Q: How does a nanobody grip a site where greasy aromatic rings sit beside flexible, positively charged side chains? The target is a DUF3211 domain-containing protein from Sulfolobaceae.

Target: MEITFSTQHNIQALAKILSDPIFTLYKILGAETVSVNGNEFDALISLGVTSLILHGTVYVGNNKVSYKFYSVGTQKGEGGVLEFDLFKEGEIRLIVEFEGRFASFIKFSLRRKIEKNIKRFDEEVRLERIKRKI

Starting nanobody: EVQLVESGGGVVQPGGSLRLSCAASGFTFSDSVLYWYRQAAGIERELIASILSDDTTEYVDSVKGRFTISRDNSENTMYLQMNSLRAEDTGLYYCAAFEPVDPGDGNNYWGQGTLVTVSS

Co-folded model of the target and the binder:
């Protein structure tokens, strides 16, 4: 699935901030807990009557930030991608893919969380830039 | 007041069928995502089937092809048709709902469960 939204922030600031799992998973996906080790992360996300436990890795490319992850504790081989395309200035194209059991429900639930959270995206990035002096 | 009331559980032989119902009231049923969970003794609840507001259905592999989730928005009722039942299908079956309220927000509701026993 794909969500496109506007931003006032420059691509360099966005790439730096969105590549931090602490910011992205808490502020965009509404994670309950996040732990980070290098470019790897673990996250717990509540999806209503169920929860999603993720383990994954962050990759930073040219005008792109990708989170590749798998679901932990249920079935092997389940996982997905959260990808921020920053190629068009003033715009973020967010791609969410998930494969596995209940993929349609998981994508539906993630979409609703993301749509809620992006309403404050520019303000959250502004506060983070102040904190990081960037 | 929100209610989710399961019915249709009982004792059935392996290979048999049961139809579970979940009667709902007190929330916007047609907008809600609906689920069936089951809980066997000594095990945590397992999500086994879901149906979205657009009737998209999903199942765990162990029930796929045997169980069918459905909804009737005019009756505010969700169903689970269970065919080719096996001993491992024995457990307490719960209906649950997620009612979206605002983008990114919603309410979760649970029923009290109905017992299904598949005895050899």

A: The structures here are models, and every binding outcome is a prediction drawn from them, not a measurement. Numbering runs sequentially along each chain rather than by an antibody scheme.

Q: Does G104Y, in CDR3, improve recognition of the target?

A: No, predicted recognition worsens. Neither the start nor this tyrosine variant docks in a reliable orientation, so contacts cannot explain why.

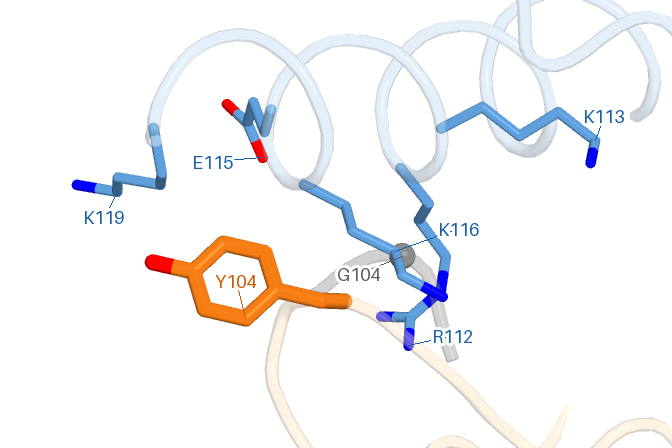
G104Y near target Arg112, Lys113, Glu115, Lys116 and Lys119, with the old side chain gray, the new one orange and target residues blue. These views use one predicted model apiece and draw its polar contacts as dashes; only those that persist from model to model count as bonds in the text.

Q: Which way does binding move with V33Q, in CDR1?

A: Downward, by prediction. A small hydrophobic side chain becomes longer and polar, but the complex stays too uncertain to interpret.

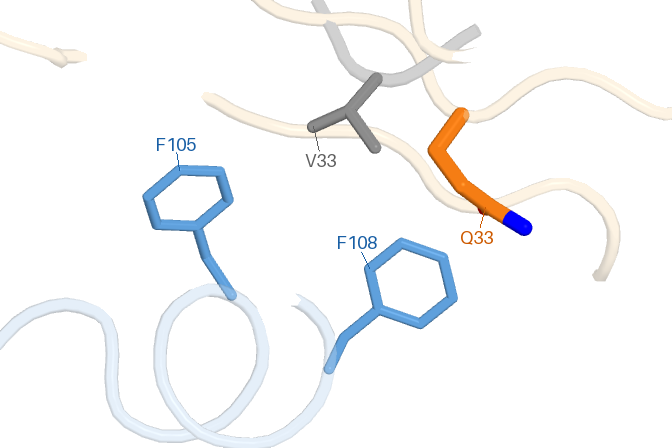
V33Q with target Phe105 and Phe108.

Q: Is T56F, in CDR2, better, worse or a tie?

A: Worse, as modeled. The added aromatic ring leaves the docking unresolved, and the start remains the best design so far.

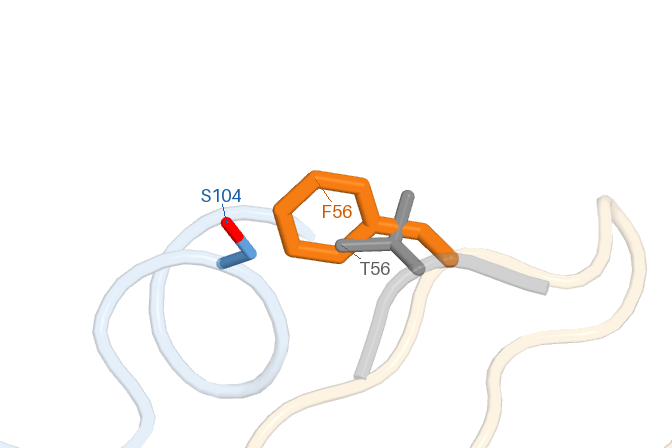
T56F with target Ser104.

Q: Does Y35W, in CDR1, improve recognition?

A: Yes, predicted recognition improves greatly. A defined complex emerges, with the tryptophan against target Val49 and Phe105. Its broader ring plausibly covers this hydrophobic patch better than tyrosine can. The mutation is kept.

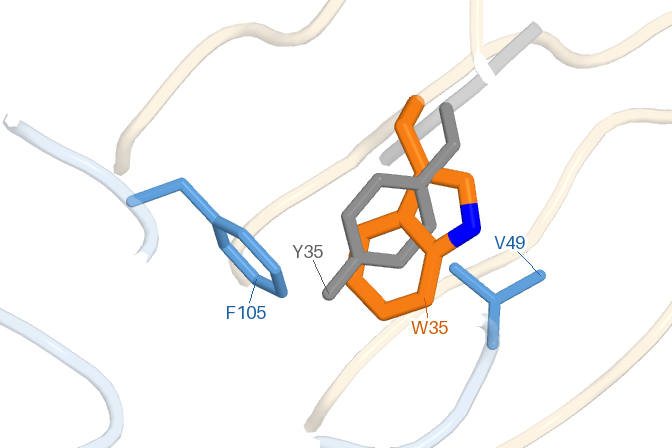
Y35W with target Val49 and Phe105.

Q: Where does D105V, in CDR3, take binding?

A: Downward in the prediction. Binder Asp105 has a backbone hydrogen bond with target Arg112, whereas valine leaves the docking uncertain. Negative charge may suit this basic neighborhood.

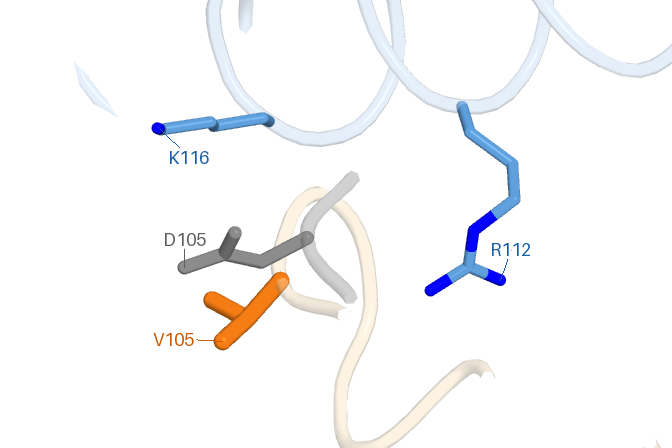
D105V overlaid on the earlier design's pose, with target Arg112 and Lys116.

Q: Better, worse or tie for G104W?

A: Predicted to be worse. Tryptophan rests against target Glu115, Lys116 and Lys119, but glycine's backbone-to-backbone hydrogen bond with target Arg112 disappears. The loop may need glycine's flexibility more than extra contact.

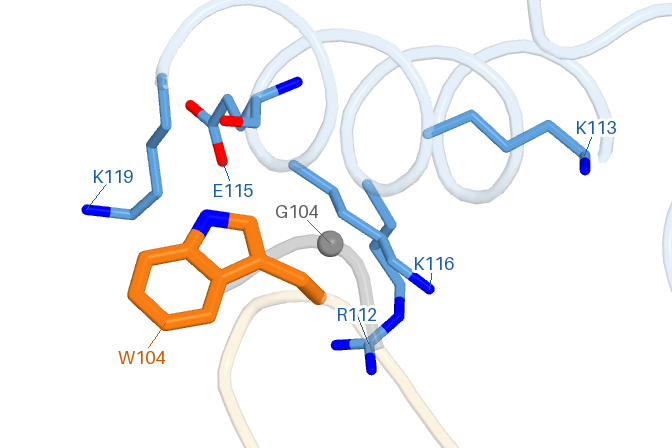
G104W with target Arg112, Lys113, Glu115, Lys116 and Lys119.

Q: Does S50Y, in CDR2, improve recognition?

A: No, modeled recognition worsens sharply. The serine sits against target Phe102, and with tyrosine no dependable arrangement emerges. There is probably too little room for the ring.

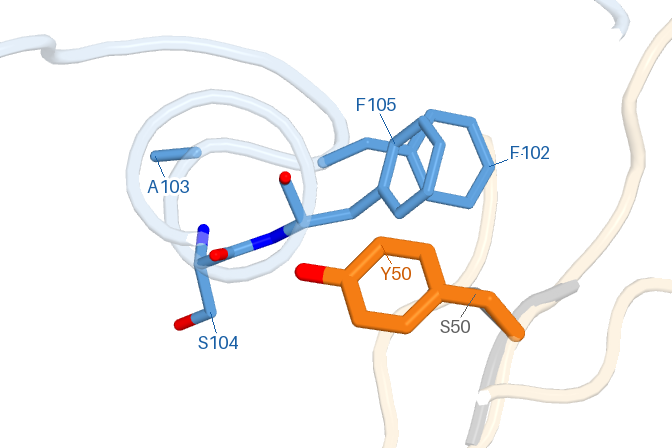
S50Y overlaid on the earlier design's pose, with target Phe102, Ala103, Ser104 and Phe105.

Q: Which way does binding go with S50T+F98M+P100L, spanning CDR2 and CDR3?

A: Strongly upward, by prediction. Binder Thr50 keeps serine's contact with target Phe102. Methionine meets target Phe105, where the old phenylalanine lay against target Phe108 and Arg112. Leucine now covers that pair, whereas proline only grazed the arginine.

The hydrophobic side chains seem to share the surface better, although binder Asp61 loses a hydrogen bond to target Gln75. This variant alone cannot divide the credit, and all three mutations carry forward.

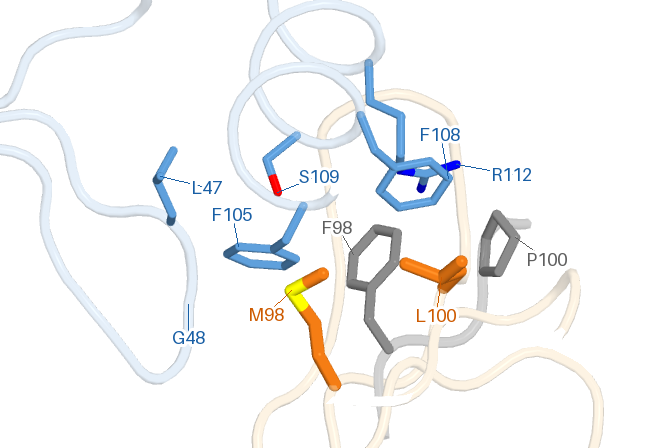
F98M+P100L with target Leu47, Gly48, Phe105, Phe108, Ser109 and Arg112.

Q: How does P103L+G104A+D105T, all in CDR3, rank?

A: Worse, as computed. Leucine, like proline, hardly reaches the target. Alanine touches target Lys116 but lacks glycine's backbone bond to target Arg112, and threonine gives up aspartate's salt bridge to that lysine. Either polar loss could matter.

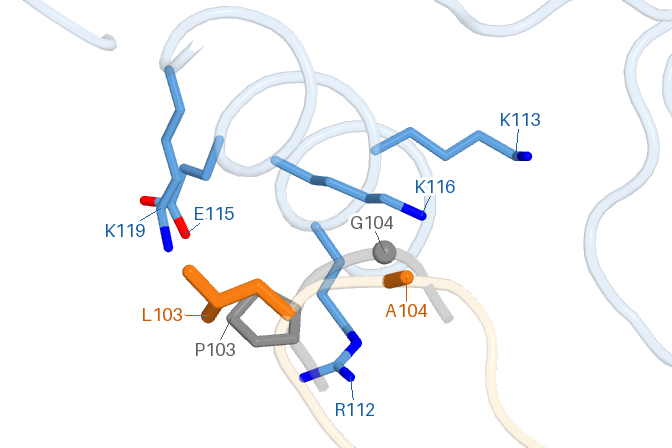
P103L+G104A with target Arg112, Lys113, Glu115, Lys116 and Lys119.

Q: Does the reversion L100P improve recognition?

A: No, predicted recognition worsens. Leucine's packing against target Phe108 and Arg112 shrinks to a glancing touch on the arginine. This isolates binder Leu100 as a contributor, probably through its greater nonpolar reach.

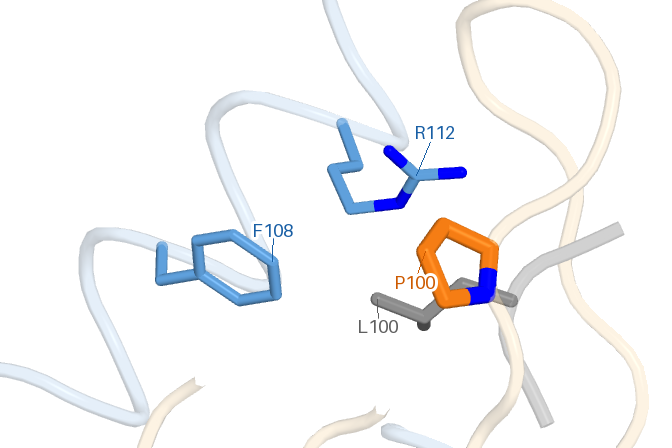
L100P with target Phe108 and Arg112.

Q: In which direction does T50N shift binding?

A: Upward in the model. Both side chains lie against target Phe102, so the contacts do not explain the gain. Asn50 joins the best design so far.

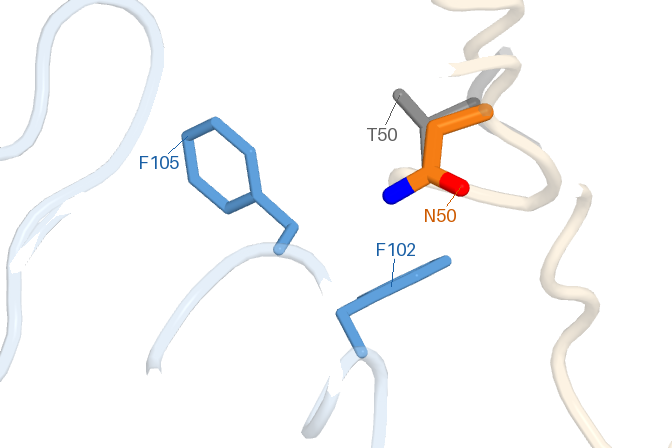
T50N with target Phe102 and Phe105.

Q: Is L52V, in CDR2, better, worse or a tie?

A: Far worse, by prediction. Leucine contacts target Ser104 and Phe105, while valine contacts Phe105 and Phe108. Binder Glu58 also loses its hydrogen bond to target Ser104, suggesting that the shorter side chain alters how the loop sits.

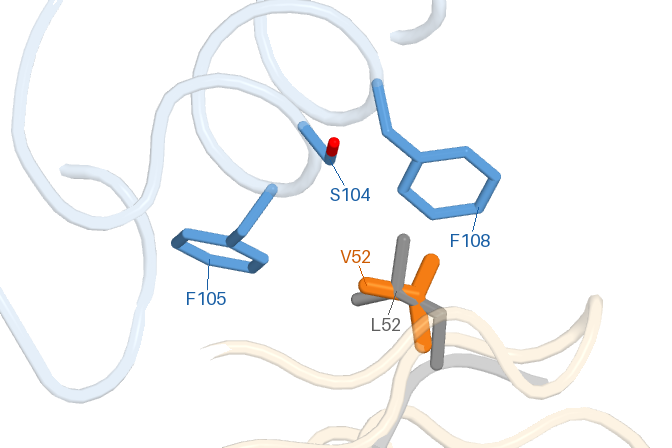
L52V with target Ser104, Phe105 and Phe108.

Q: Does E58D+L100P+P103G improve recognition?

A: No, computed recognition falls steeply. In CDR2, Glu58 hydrogen-bonds to the backbone of target Ala103, Ser104 and Phe105, and to the serine's side chain. The shorter aspartate instead touches target Phe102 and bonds to its backbone.

In CDR3, proline loses target Phe108 and glycine only brushes target Lys116. Binder Leu47 and Met98 also part from target Thr50 and Phe105, respectively. New links from binder Gly104 and Asp105 to target Arg112 and Lys113 do not compensate, and no single mutation can take the whole blame.

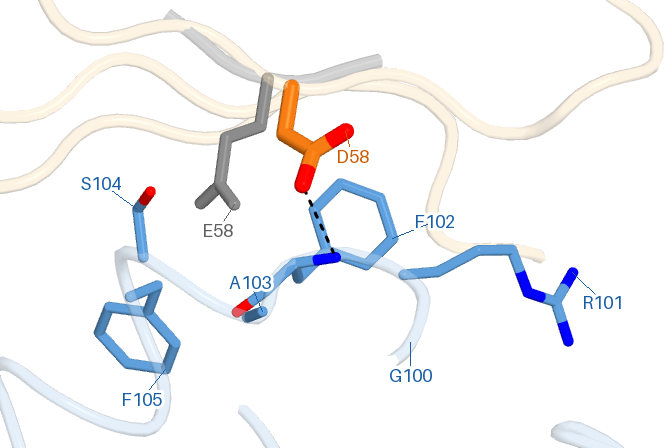
E58D with target Gly100, Arg101, Phe102, Ala103, Ser104 and Phe105.

Q: Which way does N50H move binding?

A: Far downward, as modeled. Asparagine fits against target Phe102, but histidine leaves no trustworthy docking. As with tyrosine, a ring appears too bulky here.

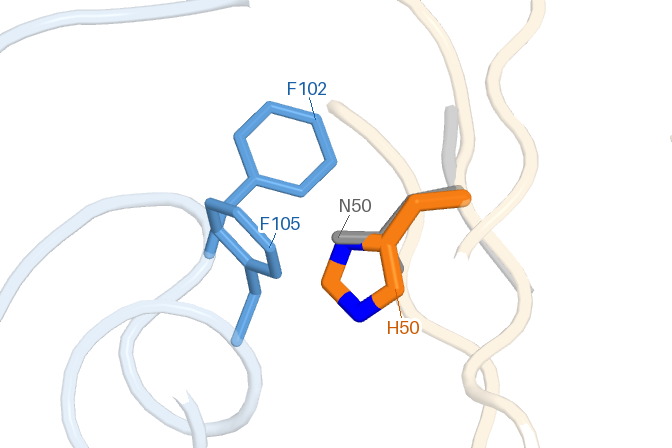
N50H with target Phe102 and Phe105.

Q: Better, worse or tie for W35Y+L52F+E58D?

A: Predicted to be far worse, with no settled complex. The mutations replace the tryptophan against target Val49, Phe102 and Phe105, the leucine against target Ser104 and Phe105, and the hydrogen-bonding glutamate. Their effects cannot be separated.

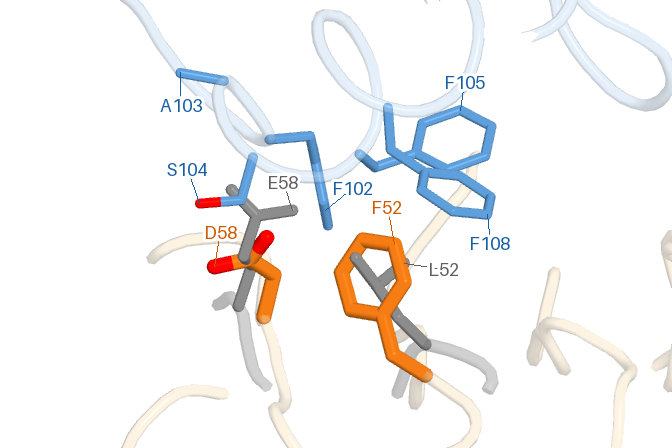
L52F+E58D with target Phe102, Ala103, Ser104, Phe105 and Phe108.

Q: Does N50L improve recognition?

A: No, predicted recognition worsens greatly. Leucine keeps target Phe102 and adds Phe105, but binder Trp35, Leu47 and Leu52 lose their respective contacts with target Phe102, Thr50 and Ser104. Its branched hydrocarbon may displace neighbors that asparagine's flat amide accommodates.

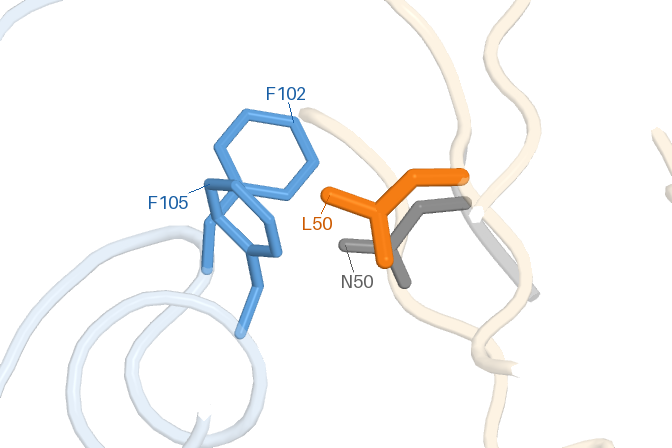
N50L with target Phe102 and Phe105.

Q: Which design is best overall?

A: The one carrying Y35W+S50N+F98M+P100L. It has a confidently modeled interface and is predicted to bind far better than the start.

Its sequence: EVQLVESGGGVVQPGGSLRLSCAASGFTFSDSVLWWYRQAAGIERELIANILSDDTTEYVDSVKGRFTISRDNSENTMYLQMNSLRAEDTGLYYCAAMELVDPGDGNNYWGQGTLVTVSS

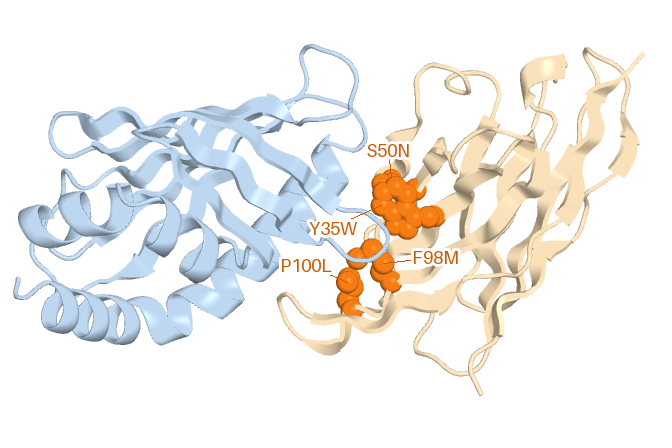
The whole final complex, with the target pale blue, the binder pale orange and side chains that differ from the start as orange spheres.

Q: What does this target want from a binder?

A: The predictions favor fitted hydrophobic cover: binder Trp35 over target Val49, Phe102 and Phe105, binder Leu52 and Met98 against that same Phe105, and binder Leu100 across target Phe108 and Arg112. Binder position 50 does best with a compact polar residue, especially asparagine.

Around that core, they favor binder Glu58, apparently long enough to reach the backbone at the start of a target helix, and a CDR3 with flexible Gly104 and acidic Asp105 near target Arg112 and Lys116. They argue against rings or leucine at binder position 50, valine at 52, proline at 100, bulky aromatics at 104 and losing the charge at 105.